# Reading a minibinder interface with flavodoxin

The target is a flavodoxin from Bacillota, or possibly one domain of it. Its binding site combines loops and short stretches of strand with helices bearing both hydrophobic and charged side chains.

Target sequence: MSETIILYSSRYGAARQYAHMAAEELGRGARDVKDVRSAASGDIMKADCIILCGGIYAGGLSGVSWMRKNSAALAGKKVVLFAVGASPWDEKAVEQLRERNLKGLPGNVVLFYGRGAWDESAMSFKDRTLCRMLQKAVAKKDPASCEPWETALLEASGRSCSWIDKKYLEPVYEYLATP

Starting minibinder, 66 residues: SIEKFKEMLKEIAKAFDENDSEKFLSLVAEFDEEYKKEKDPEIQEEAFDMLQKLLLKLGLIGVIQN

Predicted structure:
Amino acid sequence: MSETIILYSSRYGAARQYAHMAAEELGRGARDVKDVRSAASGDIMKADCIILCGGIYAGGLSGVSWMRKNSAALAGKKVVLFAVGASPWDEKAVEQLRERNLKGLPGNVVLFYGRGAWDESAMSFKDRTLCRMLQKAVAKKDPASCEPWETALLEASGRSCSWIDKKYLEPVYEYLATP
Amino acid sequence: SIEKFKEMLKEIAKAFDENDSEKFLSLVAEFDEEYKKEKDPEIQEEAFDMLQKLLLKLGLIGVIQN
């Protein structure tokens, strides 16, 4: 039986929820990356598969630095980076996310995307500052010229929303099942 | 002056290009603080317009997970 390790790096909880969903599906546990002392020993080194669920913050993906620091432990495995963001799926945006966040990682790391959550009242001061600046900027645009993420940003303004759905993990399970 | 804001925007763009999300967010918040202190309304408006253009250019890949 292949051994799968499930990790998360989550500021607001959506990526953690996805990690726990995957853990339940696969009969495993999920751990915060901050609780991993060394990937060079123990169960991570022995694993056949690694899933890291990370939230998107300012275009960067939480937990990528952990992968860079531990790249030797990723070798020879199926490694999934599950990116969680508030925007609906957009192929162009997800490909840009891959280019930005897979840079400097081993070639066996594959990125998938799941839609997370939005709660302005839970945001830190810095996150809310960026959010409000972006909302102001998008609000000035002709609605017909808005990209999908811009429309979603305006629609979520001042609201609490969750789009977390197990369906986004199905491609991950299909990938892990391949030879 | 407007030159101060232009210099801050260069640092913001650099932090984004380096994928340093914590530094990026800190620099944006710092820009906002200086923007709010700016007493010349014409400079203040121009500074904000420049920031908005930069953020929209960078926002193609989603910005906040929540």

All structures and binding outcomes here are computed predictions, and none comes from an experiment. Each variant is made from the best design so far, the incumbent, and compared with it. Mutations are always in the binder.

## 1. Val63Tyr

What happens when Val63, in the binder's C-terminal tail, becomes tyrosine?

Result: Predicted affinity is about the same, and the incumbent stays. Valine lies against target Leu130 and Leu134 and shares a backbone hydrogen bond with target Ala58, whereas tyrosine only grazes the surface. New contacts from binder Ser21 and Glu22 to target Tyr57 may compensate.

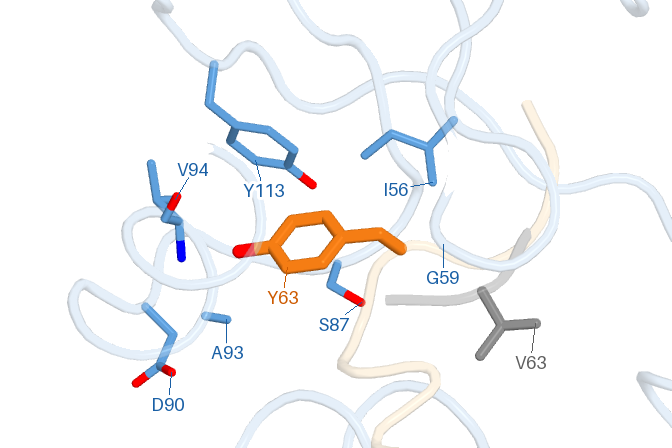
Val63Tyr, with the old side chain gray, the new one orange, and target residues including Ile56, Gly59 and Ser87 blue. Only one of the repeated predictions is pictured each time, with dashes for its possible hydrogen bonds; the text follows the consensus of the predictions, so the two can differ.

## 2. Phe24Arg and Leu56Pro

How does the binder fare with arginine in helix 2 and proline in helix 3?

Result: This variant is inferior by the score. In the incumbent, Phe24 meets target Ala58 and Leu130, while Leu56 meets target Ala137 and Lys141. The variant cannot be placed reliably. A charge on a nonpolar patch or a helix-breaking proline could each be responsible.

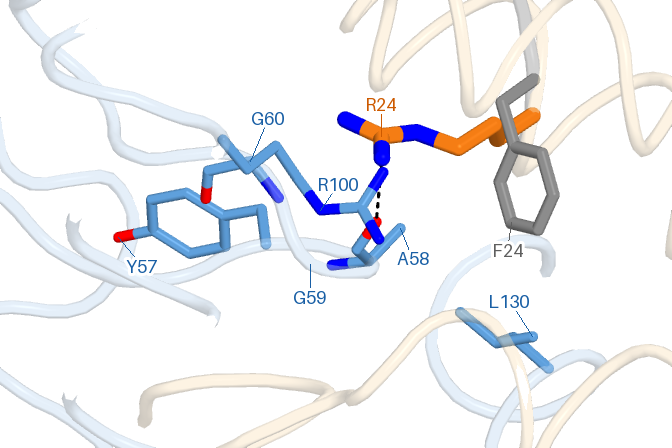
Phe24Arg with target Tyr57, Ala58 and Leu130.

## 3. Phe16Gln and Leu25Tyr

What if helix 1 gives up an aromatic ring while helix 2 acquires one?

Result: Predicted affinity is lower. Binder Phe16 originally rests on target Arg100, and Leu25 on target Ala58, Lys126 and Leu130. With no dependable model of the new complex, this pair alone cannot tell us which mutation matters.

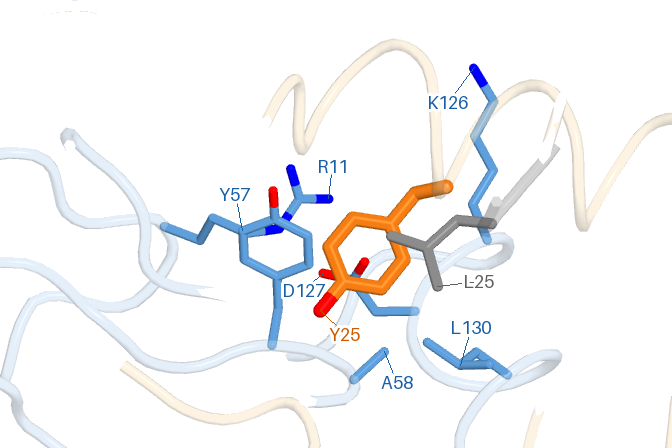
Leu25Tyr with target Ala58, Lys126 and Leu130.

## 4. Leu55Trp

How does tryptophan compare with leucine at position 55 of helix 3?

Result: Tryptophan is inferior by the score. Both side chains touch target Leu130 and Leu134, but surrounding contacts shift: target Met133, for example, loses binder Val28 and gains binder Phe31. The bulky ring may disturb how the helices sit.

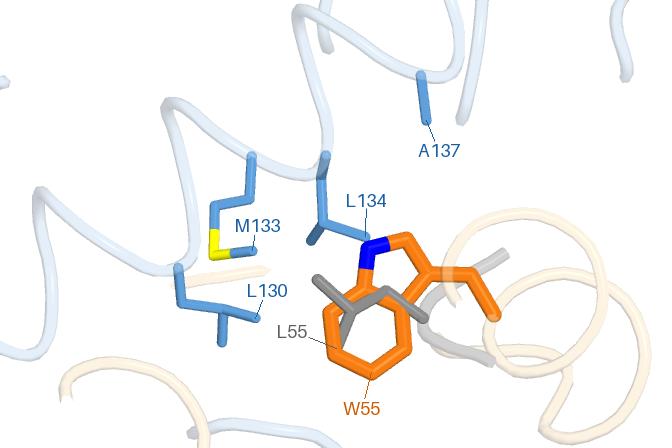
Leu55Trp with target Leu130, Met133 and Leu134.

## 5. Phe16Gln

What does the helix 1 glutamine do by itself?

Result: The score is essentially unchanged, so phenylalanine stays. Glutamine keeps both the packing and the backbone hydrogen bond with target Arg100, suggesting that the ring is dispensable. The loss in variant 3 therefore points to Leu25Tyr, alone or in combination.

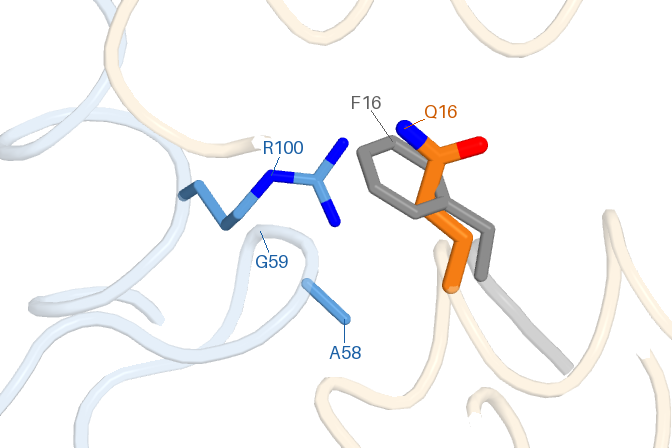
Phe16Gln with target Ala58, Gly59 and Arg100.

## 6. Leu55Ala

What follows from trimming Leu55 to alanine?

Result: Predicted affinity comes out lower, and the binding arrangement is uncertain. A methyl group probably cannot fill leucine's space against target Leu130 and Leu134. Taken with tryptophan, this suggests a preference for intermediate size.

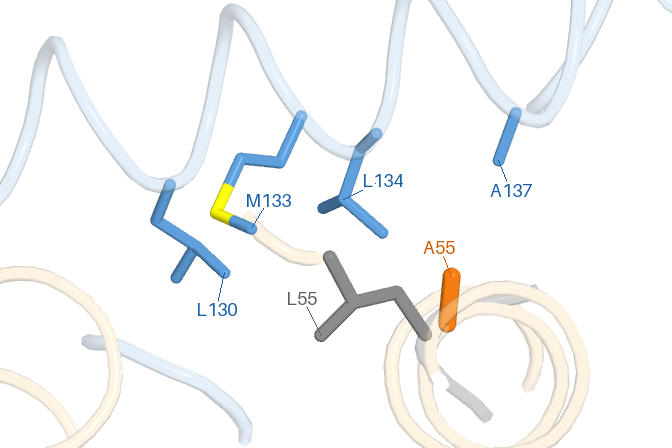
Leu55Ala with target Leu130, Leu134 and Ala137.

## 7. Val63Met and Gln65Met

Do two methionines in the tail make a difference?

Result: The variant is roughly level with the incumbent and is not kept. Met63 retains target Leu130 and Leu134 but loses the backbone bond to target Ala58. Met65 turns toward target Met123, Asp127 and Leu130, while binder Asn66 takes over its backbone bond to target Ile56. The tail seems able to settle in alternative ways.

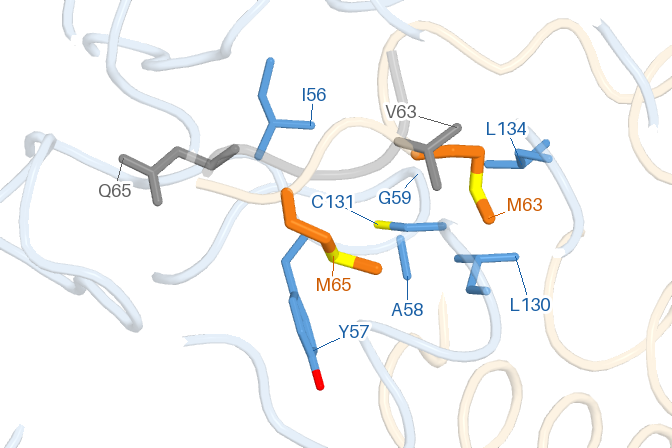
Gln65Met and Val63Met with target Ile56, Tyr57, Leu130 and Leu134.

## 8. Gln65Gly

What if tail position 65 has no side chain at all?

Result: Predicted affinity hardly moves, and glutamine stays. Glycine gives up packing against target Gly55, Ile56, Tyr57, Val84 and Gly85 but preserves the backbone bond to Ile56. In this design, the main chain may matter more here than the side chain.

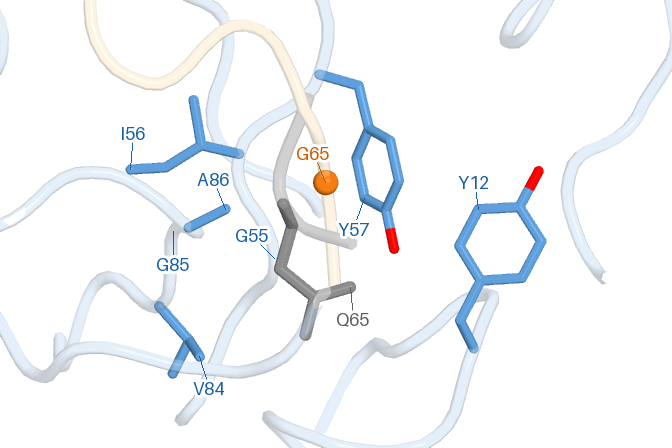
Gln65Gly with target Gly55, Ile56, Tyr57 and Val84.

## 9. Leu25Val

How does the shorter, branched valine fare at position 25 of helix 2?

Result: Predicted affinity is higher, and Leu25Val is carried forward. Valine keeps target Lys126 and exchanges target Ala58 and Leu130 for Tyr57. Binder Ser21 also gains packing against Tyr57, and binder Ala29 against Lys126. A smaller residue may let the helix settle closer, consistent with the loss when tyrosine was tried here.

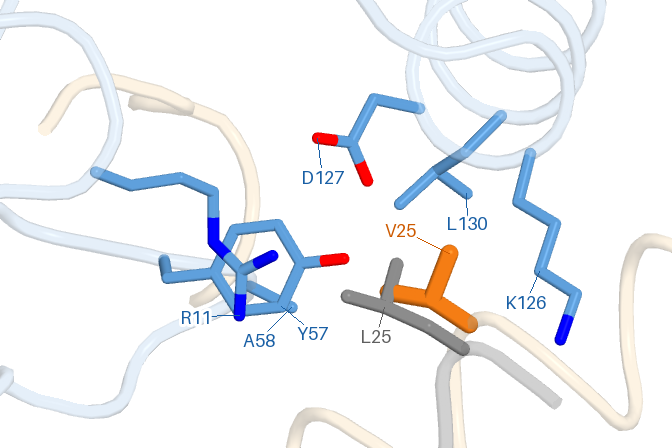
Leu25Val with target Tyr57, Ala58, Lys126 and Leu130.

## 10. Asn66Val

What happens when the binder's terminal asparagine becomes valine?

Result: The variant is superior by the score and becomes the incumbent. In the previous incumbent's model, Asn66 makes only a backbone bond to target Ala14. Valine instead bonds to the backbone of target Ala117 and nestles against target Tyr12, Trp118, Asp119 and Met123, while binder Gln65 gains packing. These largely aromatic and hydrophobic surroundings plausibly suit a nonpolar side chain.

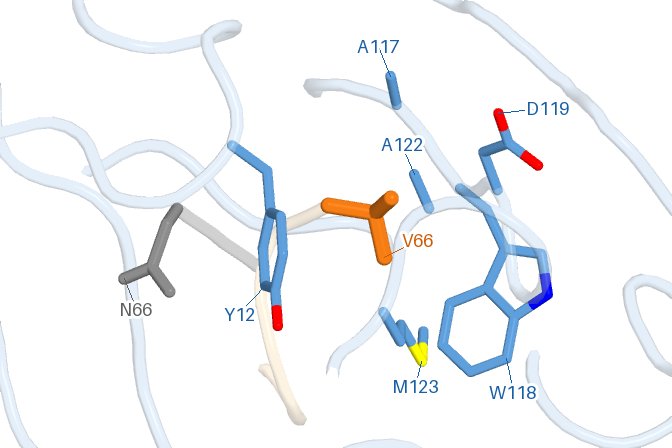
Asn66Val, with the old binder laid onto the new pose, beside target Tyr12, Trp118 and Met123.

## 11. Gly62Trp and Val63Tyr

What is the effect of adjacent aromatic residues in the tail?

Result: Predicted affinity is lower. Trp62 rests on target Ser87, which glycine only brushes. Tyr63 keeps the contact that valine now has with target Trp118, but loses the backbone bond to target Ala58. Val63Tyr was neutral earlier, so losing glycine's flexibility is a possible cause, although the background has since changed.

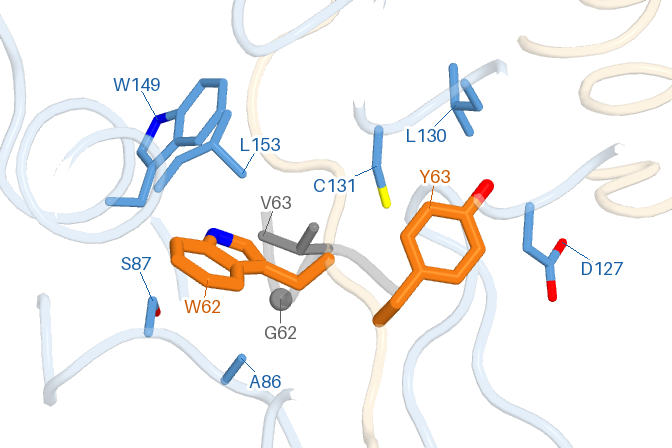
Val63Tyr and Gly62Trp, with the old binder laid onto the new pose, beside target Ser87, Leu130 and Trp149.

## 12. Phe48Met and Leu51Ala

How does helix 3 respond to two less bulky side chains?

Result: The pair is superior by the score, and both mutations are kept. Met48 retains phenylalanine's contact with target Met133 but not with Lys136, and Ala51 scarcely reaches Met133, which leucine touched. Elsewhere, binder Val28 regains Met133, and binder Asn19 and Ser21 gain hydrogen bonds to target Asn101 and Gly60, respectively. Less bulk may improve the overall seating, though neither mutation can be credited alone.

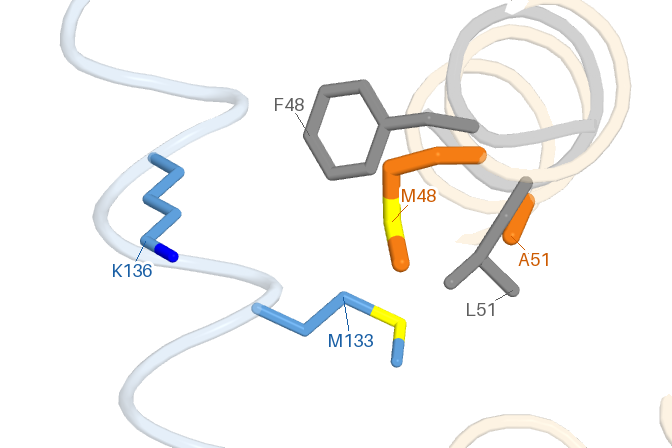
Phe48Met and Leu51Ala with target Met133 and Lys136.

## 13. Ile64Asp

What does a negative charge do at tail position 64?

Result: Aspartate gives lower predicted affinity. Isoleucine sits among target Tyr12, Tyr57, Asp127, Leu130 and Cys131. Aspartate moves away to hydrogen-bond with target Ala86 and Ser87, and binder Val63 loses its backbone bond to target Ala58. The new bonds apparently do not repay the lost packing and the cost of stripping water from a charge.

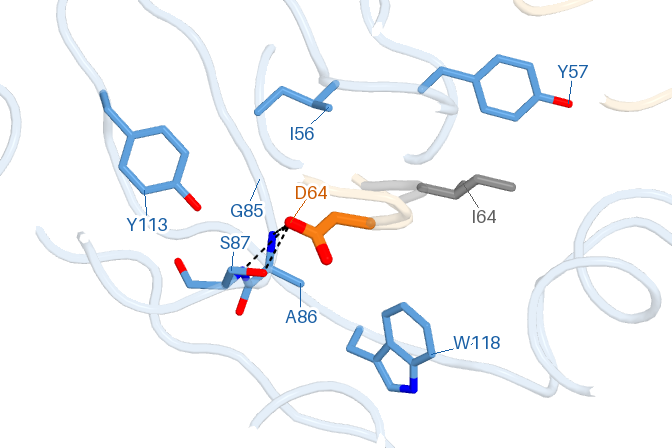
Ile64Asp with target Tyr57, Gly85, Ala86 and Ser87.

## 14. Leu56Phe

How does phenylalanine compare with leucine at position 56 of helix 3?

Result: Predicted affinity is far lower. The ring keeps leucine's contacts with target Ala137, Val138 and Lys141 and adds Trp149, so the contacts do not explain the loss. Crowding is one possibility.

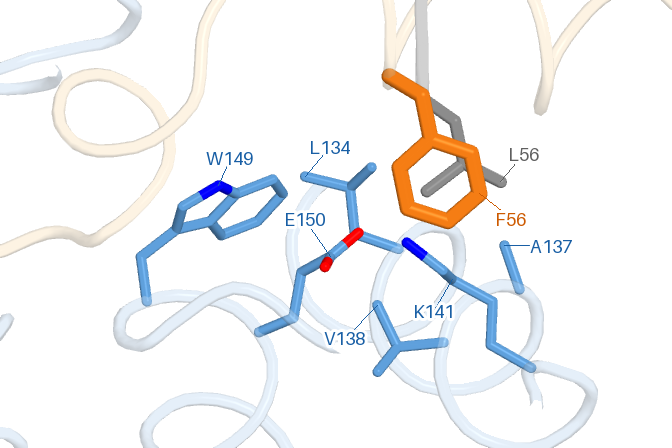
Leu56Phe with target Ala137, Val138, Lys141 and Trp149.

## 15. Leu55Gln

What if Leu55 becomes a polar residue of similar size?

Result: By the score, this variant is far inferior. Leucine here lies against target Leu130 and Met133. Glutamine touches target Met133 and Leu134 and hydrogen-bonds to the backbone of Leu130 and Leu134, while the nearby tail rearranges. Burying an amide on this greasy surface is probably costly, so the position appears to need hydrophobicity as well as moderate size.

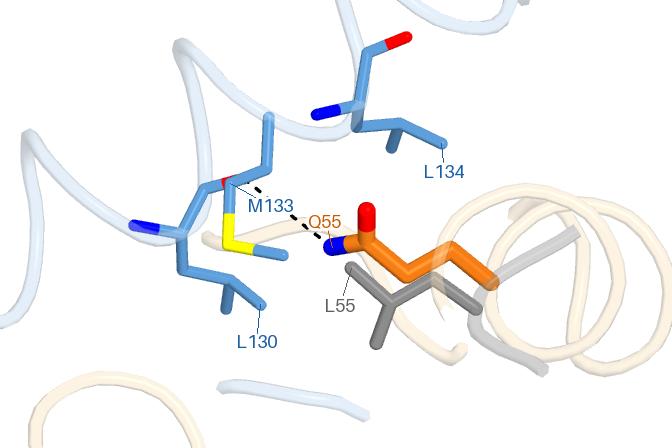
Leu55Gln with target Leu130, Met133 and Leu134.

## 16. Ile61Tyr

Does tyrosine at tail position 61 change the picture?

Result: The two designs score about alike, and isoleucine stays. Tyrosine keeps target Ala93 and Gln96 and trades Leu97 for Trp149, seemingly an even exchange of nonpolar contact.

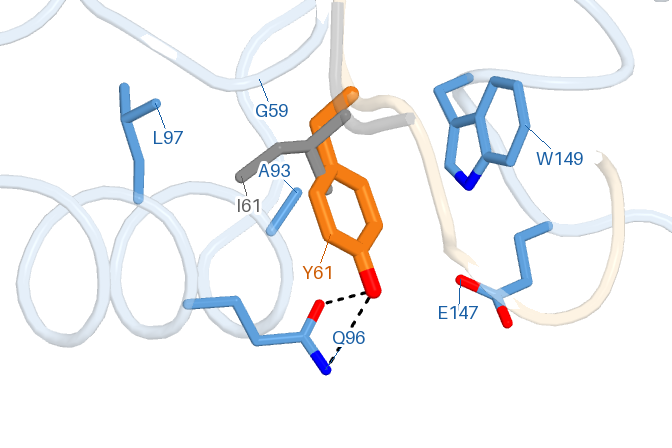
Ile61Tyr with target Ala93, Gln96, Leu97 and Trp149.

## 17. Gln52Trp and Leu60Phe

What comes of placing tryptophan in helix 3 and phenylalanine in the tail?

Result: Together they give lower predicted affinity. Trp52 spreads over target Lys136, Ala137 and Lys140 but lacks glutamine's hydrogen bond to Lys140. Phe60 leaves target Ala58 and Leu134 for Ala93, Gln96, Leu97 and Trp149, and binder Ile61 loses Ala93. Either the missing bond or competition between tail neighbours could account for this.

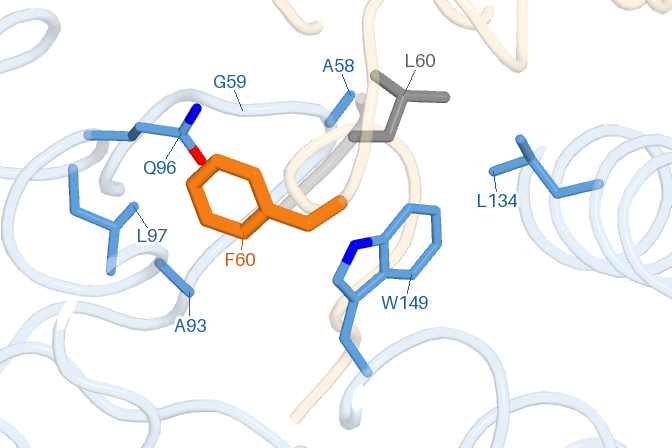
Leu60Phe with target Ala93, Gln96, Leu97 and Trp149.

## 18. Leu60Met

How does a flexible methionine fare at tail position 60?

Result: Predicted affinity is much the same, and the incumbent stands. Methionine preserves leucine's contacts with target Ala58 and Leu134 and adds Leu130. Either nonaromatic, hydrophobic side chain seems to fit.

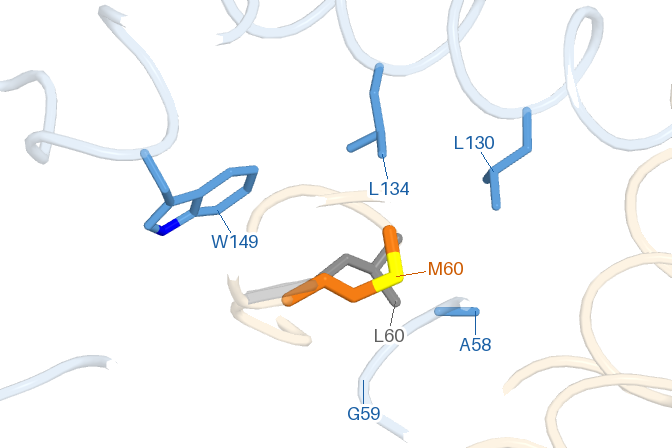
Leu60Met with target Ala58, Leu130 and Leu134.

## What the predictions favor

The best design is variant 12, carrying Leu25Val, Phe48Met, Leu51Ala and Asn66Val. Its predicted affinity is far higher than the starting design's, and its interface is modelled with confidence.

Final sequence: SIEKFKEMLKEIAKAFDENDSEKFVSLVAEFDEEYKKEKDPEIQEEAMDMAQKLLLKLGLIGVIQV

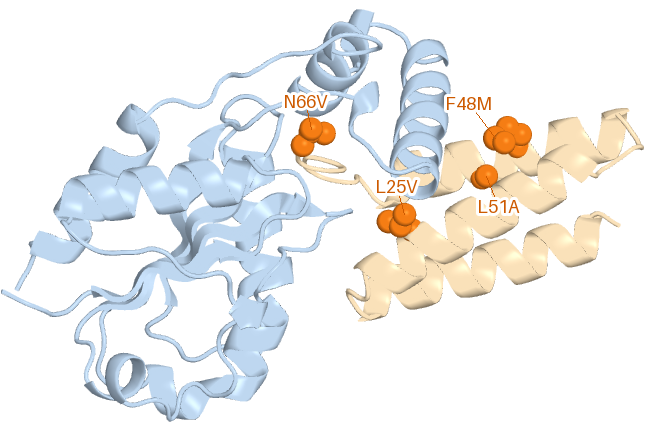
The final complex, with the target pale blue, the binder pale orange and side chains that differ from the start as orange spheres.

The predictions favor moderately sized hydrophobic residues against the target helix running through Leu130, Met133, Leu134 and Ala137. Leucine is the best residue tried at binder positions 55 and 56, with binder Phe24 and Val28 sharing that surface. Less bulk is favored nearby, as valine at 25 and the pairing of Met48 with Ala51. Polar contacts complete the modelled interface, linking binder Asn19, Glu22, Ser26 and Gln52 to target Arg100, Arg11, Lys126 and Lys140, respectively, though none is tested alone.

In the tail, the predictions favor nonpolar side chains at 64 and 66, near target Tyr12, with backbone bonds to target Ile56, Ala58 and Ala117. Binder positions 16, 60, 61, 63 and 65 each tolerate some substitution. The changes to avoid are, above all, glutamine at 55 and phenylalanine at 56, followed by a much larger or smaller residue at 55, a negative charge at 64, and the aromatic pairs at 52 and 60 or 62 and 63. Arg24 with Pro56 is also disfavored, as, probably, is tyrosine at 25.